# Fitting a nanobody to the helices of a TPR protein

The surface this nanobody covers is mostly helical. It belongs to a bacterial tetratricopeptide TPR_2 repeat protein, and it mixes hydrophobic leucine, methionine and isoleucine side chains with charged glutamates and lysines.

The target, possibly one domain of a longer protein: MKGYRGVFSKMGENLLERYVEDLLKELQEKPNDVDLMMKLGVAYVRLKKIEEARNIYKKLKELDPHKAKELLDMIYEL

The starting nanobody: QLQLVESGGGLVQAGGSLRLSCTASGRSLYTGWFRQGPGKEREFVARILNVLGFTYYADSVKGRFTISRDNAKNTLYLQMNSLKSEDTAVYYCAATNSVRPTPSAAYWSWGKGTRVTVSS

Numbering runs sequentially along each chain and follows no antibody scheme. Every structure and every verdict on binding here comes from computation, with nothing measured.

At the start, the binder's Arg27, Ser28 and Leu29 lie along the target helix spanning Glu21 to Glu29. Binder residues Leu52 and Phe54 reach another helix around the target's Lys59, while the binder's Val99 and Arg100 meet the target's Glu17. Each variant is built from, and compared with, the best design so far, called the reference. All replacements are in the binder.

## 1. Positions 52, 99 and 100

With phenylalanine in place of Leu52, leucine in place of Val99 and lysine in place of Arg100, predicted binding is stronger. Leu52 rests against the target's Leu27 and Lys59. Phe52 loses a backbone hydrogen bond to Lys59, but keeps that packing and extends it to Met37 and Ile56.

Leu99 adds the target's Val20 to its neighbors Glu17 and Glu21, while Lys100 gives up the salt bridge to Glu17. Extra hydrophobic contact plausibly outweighs the polar losses, though this variant cannot divide the credit. All three replacements enter the reference.

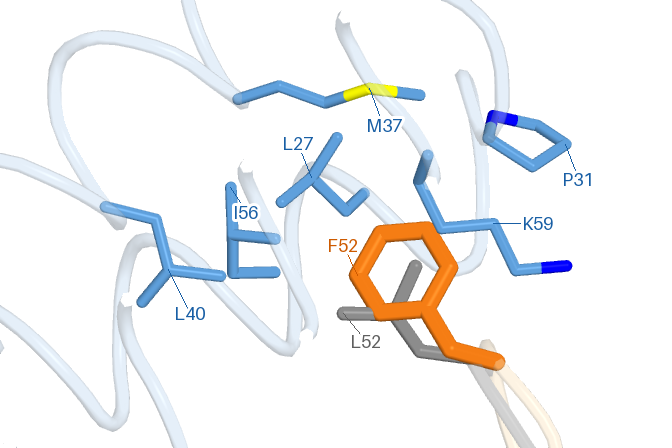
Phenylalanine (new, orange) in place of Leu52 (old, gray), with target residues in blue, including Leu27, Met37, Ile56 and Lys59. Only one of the repeated predictions is pictured each time, with dashes for its possible hydrogen bonds; a bond that most other predictions lack is treated as absent in the text.

## 2. Positions 30, 54 and 101

Phenylalanine in place of Tyr30, glycine in place of Phe54 and isoleucine in place of Pro101 leave predicted binding essentially unchanged. Phe54's packing against the target's Asn55, Ile56 and Lys59 disappears, and the binder's Val51 loses the target's Leu27. Meanwhile Phe30 settles against the target's Leu24, where Tyr30 makes no consistent contact, and Ile101 grazes the target's Glu52. Gains may offset losses, and the reference stays.

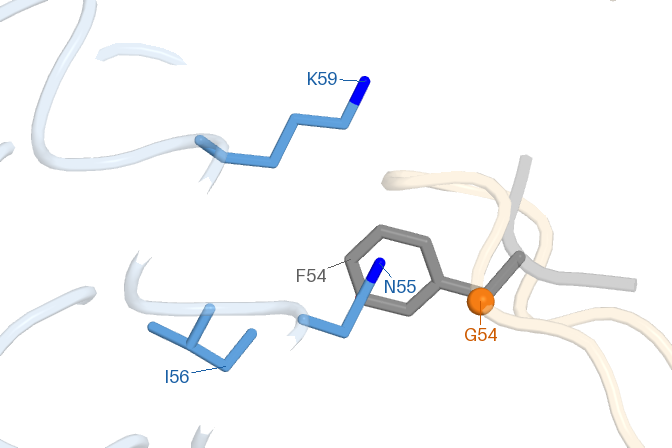
Glycine in place of Phe54, beside the target's Asn55, Ile56 and Lys59.

## 3. Position 54

Glycine in place of Phe54, on its own, makes predicted binding far weaker. Without the ring lying across the target's Asn55, Ile56 and Lys59, the nanobody has no reliable modelled placement. This suggests that Phe30, Ile101 or both compensate for the missing ring in variant 2.

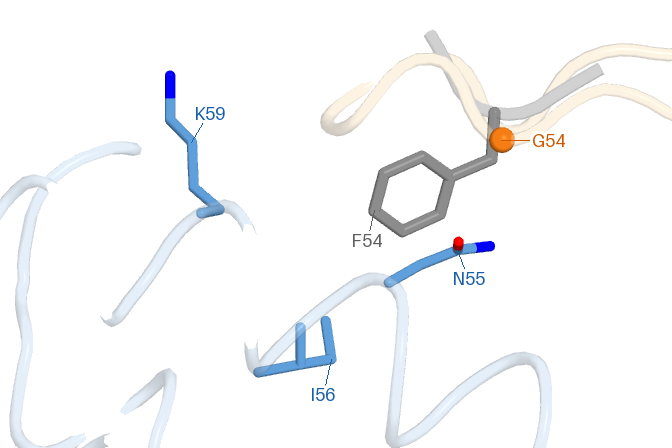
The target's Asn55, Ile56 and Lys59, with glycine in place of the binder's Phe54.

## 4. Position 52

With leucine in place of Phe52, the modelled interaction gets much weaker, and the binder's position becomes uncertain. This reversal isolates one replacement from variant 1 and shows that the ring matters in the reference. Leucine is hydrophobic too, but probably falls short of the target's Met37 and Ile56, as it does in the starting design.

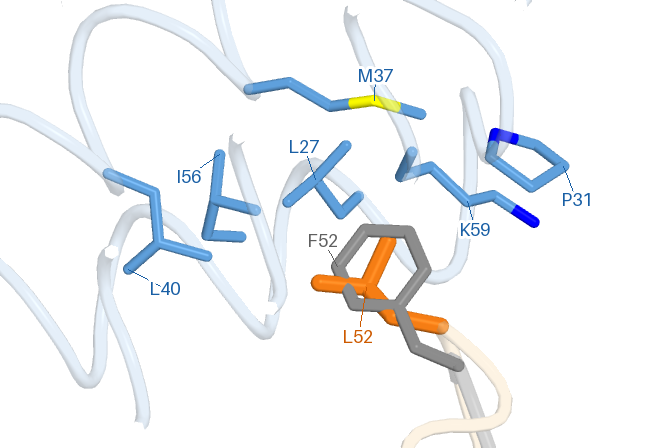
Leucine in place of Phe52, among the target's Leu27, Met37, Ile56 and Lys59.

## 5. Positions 29, 52 and 54

Threonine in place of Leu29, glutamine in place of Phe52 and histidine in place of Phe54 sharply reduce predicted binding. No convincing complex emerges. In the reference, Leu29 lies against the target's Glu21, Leu24 and Lys25, and both rings touch its Ile56. More polar side chains likely suit this packing poorly, although their separate effects are unresolved here.

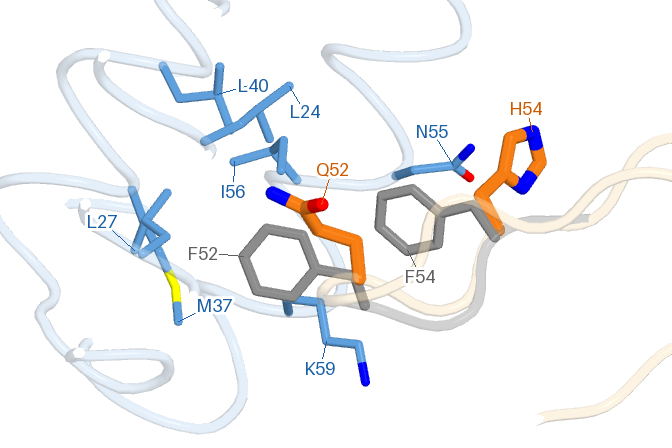
Glutamine in place of Phe52 and histidine in place of Phe54, overlaid on the reference pose near the target's Leu27, Met37, Ile56 and Lys59.

## 6. Positions 27, 49 and 97

This variant has histidine in place of Arg27, tyrosine in place of Leu49 and alanine in place of Asn97, and its predicted binding is far weaker. Its placement is too uncertain to reveal new contacts. Mostly neutral histidine may forfeit Arg27's salt bridge to the target's Glu29, and tyrosine may crowd the spot where Leu49 meets the target's Leu24. Alanine could contribute too.

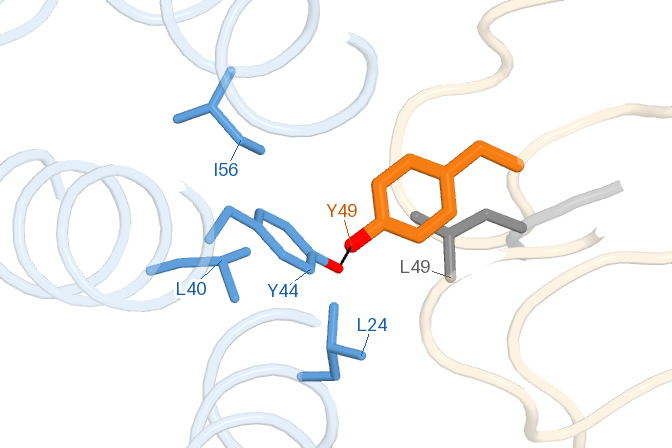
Tyrosine in place of Leu49, near the target's Leu24, Leu40, Tyr44 and Ile56.

## 7. Position 97

Glutamine in place of Asn97 greatly reduces predicted binding. Either amide only brushes the target's Glu21 and Lys25, and the binder's Leu99 even gains a backbone hydrogen bond to that glutamate. The contacts do not explain the loss.

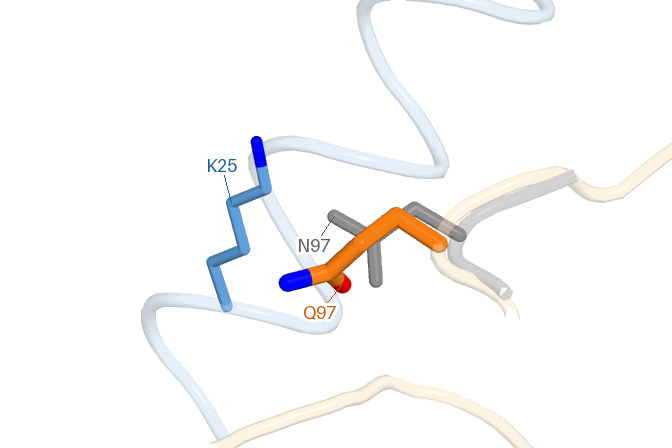
Glutamine in place of Asn97, beside the target's Lys25.

## 8. Positions 52, 54 and 97

With leucine in place of Phe52, arginine in place of Phe54 and proline in place of Asn97, the modelled interaction gets far weaker. The binder finds no well-defined seat. Leu52 is already costly alone. In addition, arginine may bring positive charge close to the target's Lys59, and proline may restrict the binder's loop.

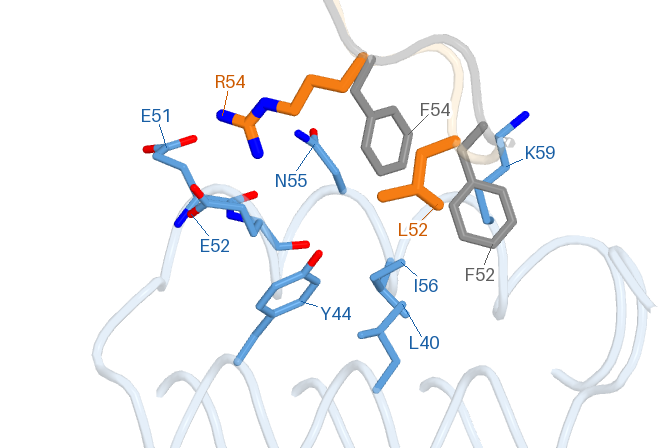
Leucine in place of Phe52 and arginine in place of Phe54, overlaid on the reference pose near the target's Glu52, Asn55, Ile56 and Lys59.

## 9. Positions 49, 52 and 104

Aspartate in place of Leu49, asparagine in place of Phe52 and proline in place of Ser104 leave predicted binding much weaker, with no dependable arrangement of the chains. Ser104 has no lasting target contact, so suspicion falls on the other replacements. Burying charged or polar groups against the target's Leu24 and Leu27 would strip away their water with little in return.

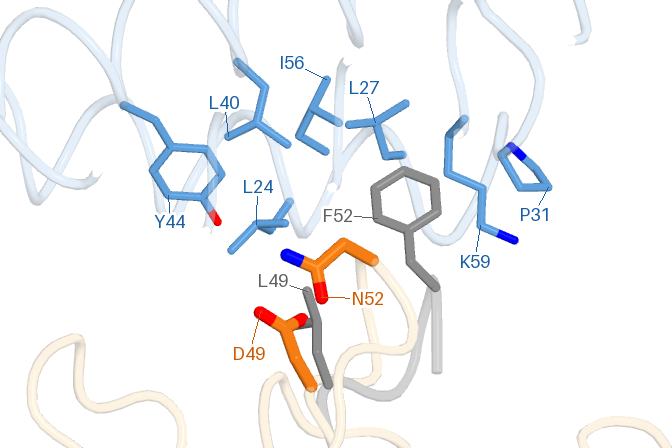
Asparagine in place of Phe52 and aspartate in place of Leu49, overlaid on the reference pose near the target's Leu24, Leu27 and Ile56.

## 10. Positions 27, 28 and 29

Next come tyrosine in place of Arg27, asparagine in place of Ser28 and glutamine in place of Leu29. Predicted binding is greatly reduced, and the docking is unresolved. In the reference, this loop forms a salt bridge to the target's Glu29, a backbone hydrogen bond to its Gln28 and packing around its Leu24. The replacements could disturb any of these.

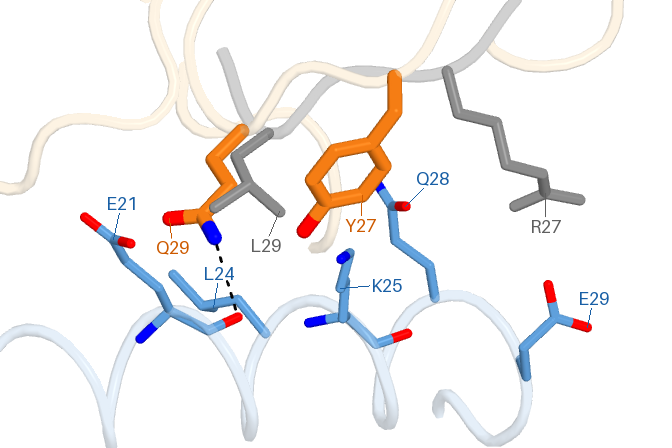
Glutamine in place of Leu29 and tyrosine in place of Arg27, along the target's Glu21, Leu24, Lys25, Gln28 and Glu29.

## 11. Position 52

Valine in place of Phe52 makes the modelled interaction much weaker and yields no trustworthy complex. Shorter even than leucine, valine presumably cannot span the target's Leu27, Met37 and Ile56 as the ring does.

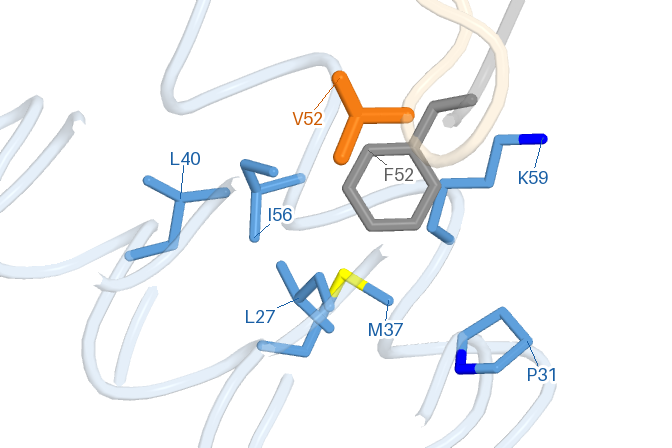
Valine in place of Phe52, facing the target's Leu27, Met37, Ile56 and Lys59.

## 12. Positions 28, 51 and 52

With tyrosine in place of Ser28 and isoleucine in place of both Val51 and Phe52, predicted binding is far weaker. The nanobody cannot be placed with confidence. Losing the ring is a likely cause, given variants 4 and 11. However, Ser28 and Val51 both meet the target's Gln28, where added bulk might also interfere.

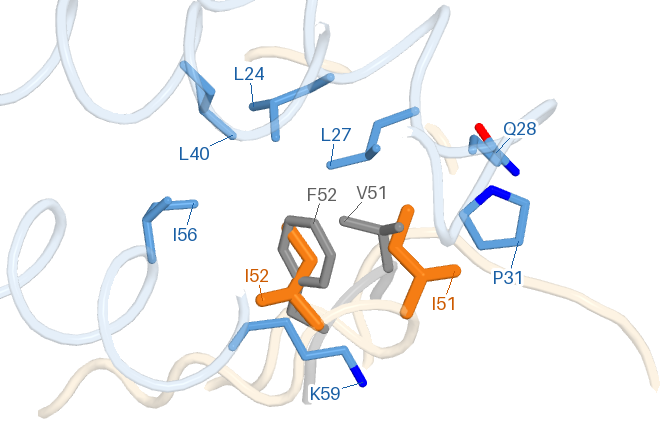
Isoleucine in place of both Phe52 and Val51, near the target's Leu27, Gln28, Ile56 and Lys59.

## 13. Position 54

Histidine in place of Phe54 sharply reduces predicted binding and leaves the binder's orientation in doubt. Histidine keeps a flat ring, but a smaller and more polar one. It may be a poorer cover for the target's Ile56 and the hydrocarbon stem of Lys59.

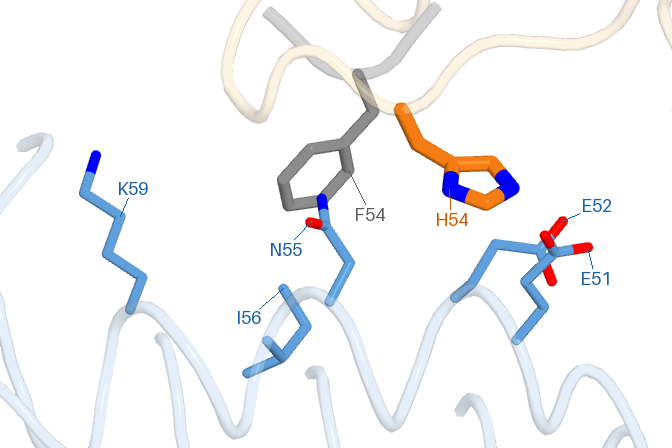
Histidine in place of Phe54, beside the target's Glu51, Glu52, Asn55, Ile56 and Lys59.

## 14. Position 28

With asparagine in place of Ser28, predicted binding is weaker. Serine's backbone hydrogen bond to the target's Gln28 gives way to a glancing contact. The binder's Arg27 picks up a backbone hydrogen bond to that glutamine, its Leu29 packs against it, and its Leu99 gains a backbone hydrogen bond to the target's Glu21. These gains apparently fail to make up for serine's fit.

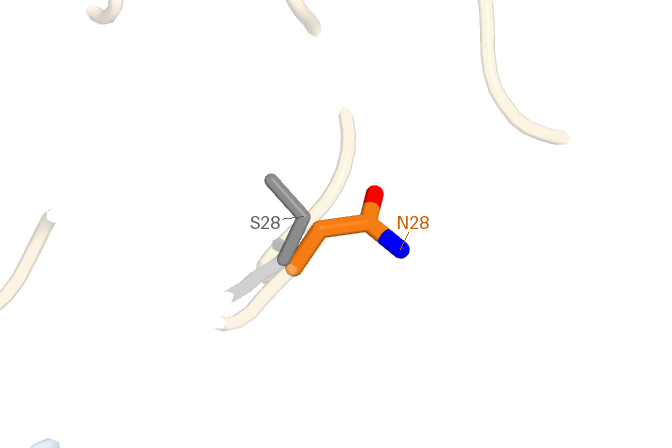
Asparagine in place of Ser28, with no target residue near enough to draw.

## 15. Position 104

With proline in place of Ser104, predicted binding is improved. Neither residue keeps a contact with the target, so the contacts offer no explanation. Proline limits backbone motion and might steady the loop carrying the binder's Leu99. Pro104 joins the reference. It also appears in variant 9, which shows how a useful replacement can be hidden by its companions.

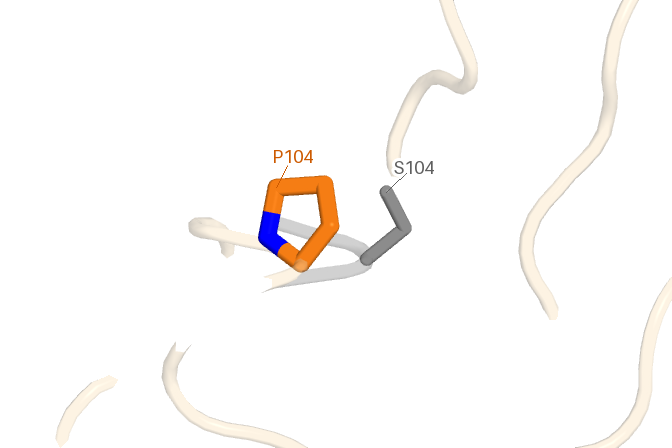
Proline in place of Ser104, with no target residue within drawing range.

## 16. Position 30

Tryptophan in place of Tyr30 makes predicted binding much weaker. In the current reference, Tyr30 does lean on the target's Leu24. Trp30 holds no stable contact, and the binder's neighboring Leu29 loses its packing against the target's Glu21. Since phenylalanine reaches Leu24 in variant 2, the larger double ring may simply not fit.

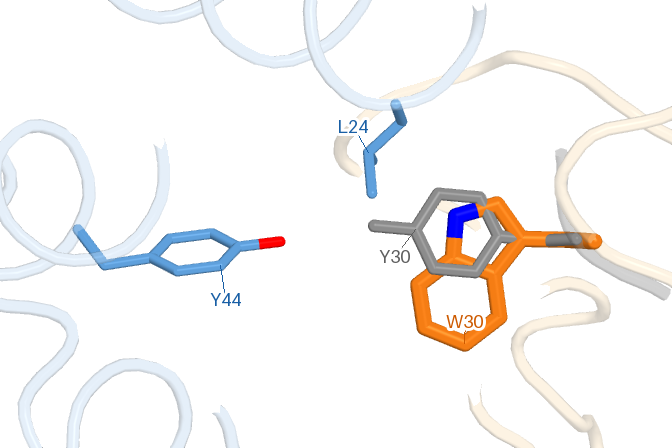
Tryptophan in place of Tyr30, near the target's Leu24 and Tyr44.

## 17. Position 28

With threonine in place of Ser28, the modelled interaction gets weaker. Threonine retains a hydroxyl, yet like asparagine it loses the backbone hydrogen bond and only skims the target's Gln28. Both results suggest that serine's small size helps the loop take up the shape this bond needs.

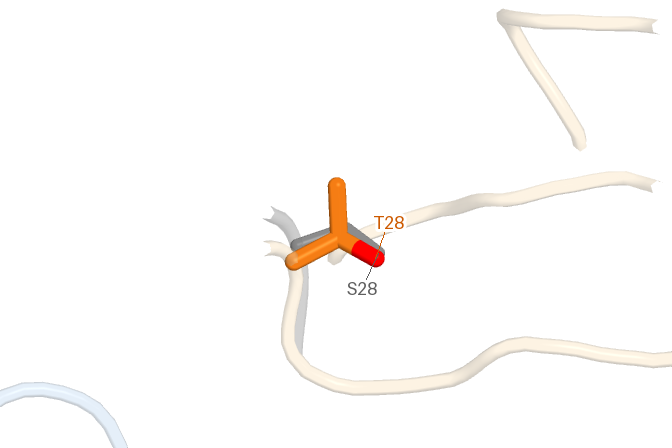
Threonine in place of Ser28, with no target residue close enough to show.

## What this target wants from a binder

The best design is variant 15, carrying Phe52, Leu99, Lys100 and Pro104. Its predicted binding is far stronger than the starting nanobody's, although confidence in the modelled interface is only moderate.

Its sequence: QLQLVESGGGLVQAGGSLRLSCTASGRSLYTGWFRQGPGKEREFVARILNVFGFTYYADSVKGRFTISRDNAKNTLYLQMNSLKSEDTAVYYCAATNSLKPTPPAAYWSWGKGTRVTVSS

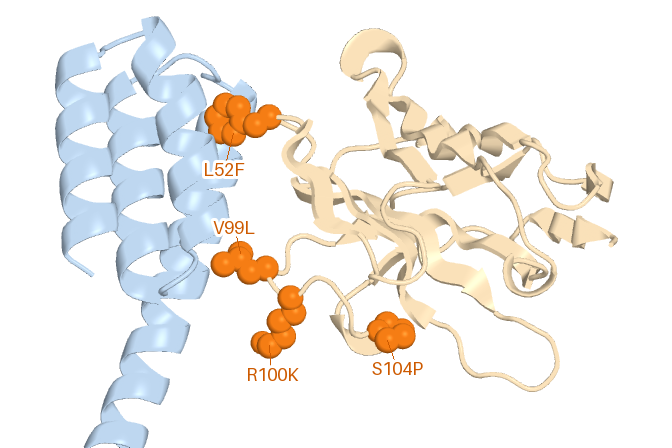
The whole final complex, with the target pale blue, the binder pale orange and side chains that differ from the start as orange spheres.

The predictions favor phenylalanine at binder position 52, covering the target's Leu27, Met37, Ile56 and Lys59. Every variant that replaces it has much weaker predicted binding. They also favor phenylalanine at position 54, against the target's Asn55, Ile56 and Lys59, though glycine is tolerated there alongside Phe30 and Ile101.

Along the other helix, the favored binder pairs Arg27 with the target's Glu29 and uses small Ser28 for a backbone hydrogen bond to the target's Gln28. Its Leu29, Tyr30 and Leu49 supply nonpolar surface around the target's Leu24, and its Val51 meets Gln28. The binder's Leu99 packs against the target's Glu17, Val20, Glu21 and Lys49. Binder positions 27, 29, 49, 51, 99 and 100 change only in combinations, so their individual preferences are less certain. The predictions also favor the binder's Asn97 and Pro104, despite little or no direct contact.

On this computed evidence, the things to avoid in the binder are smaller or more polar side chains at position 52, uncompensated loss of Phe54, tryptophan at 30, extra bulk at 28 and glutamine at 97.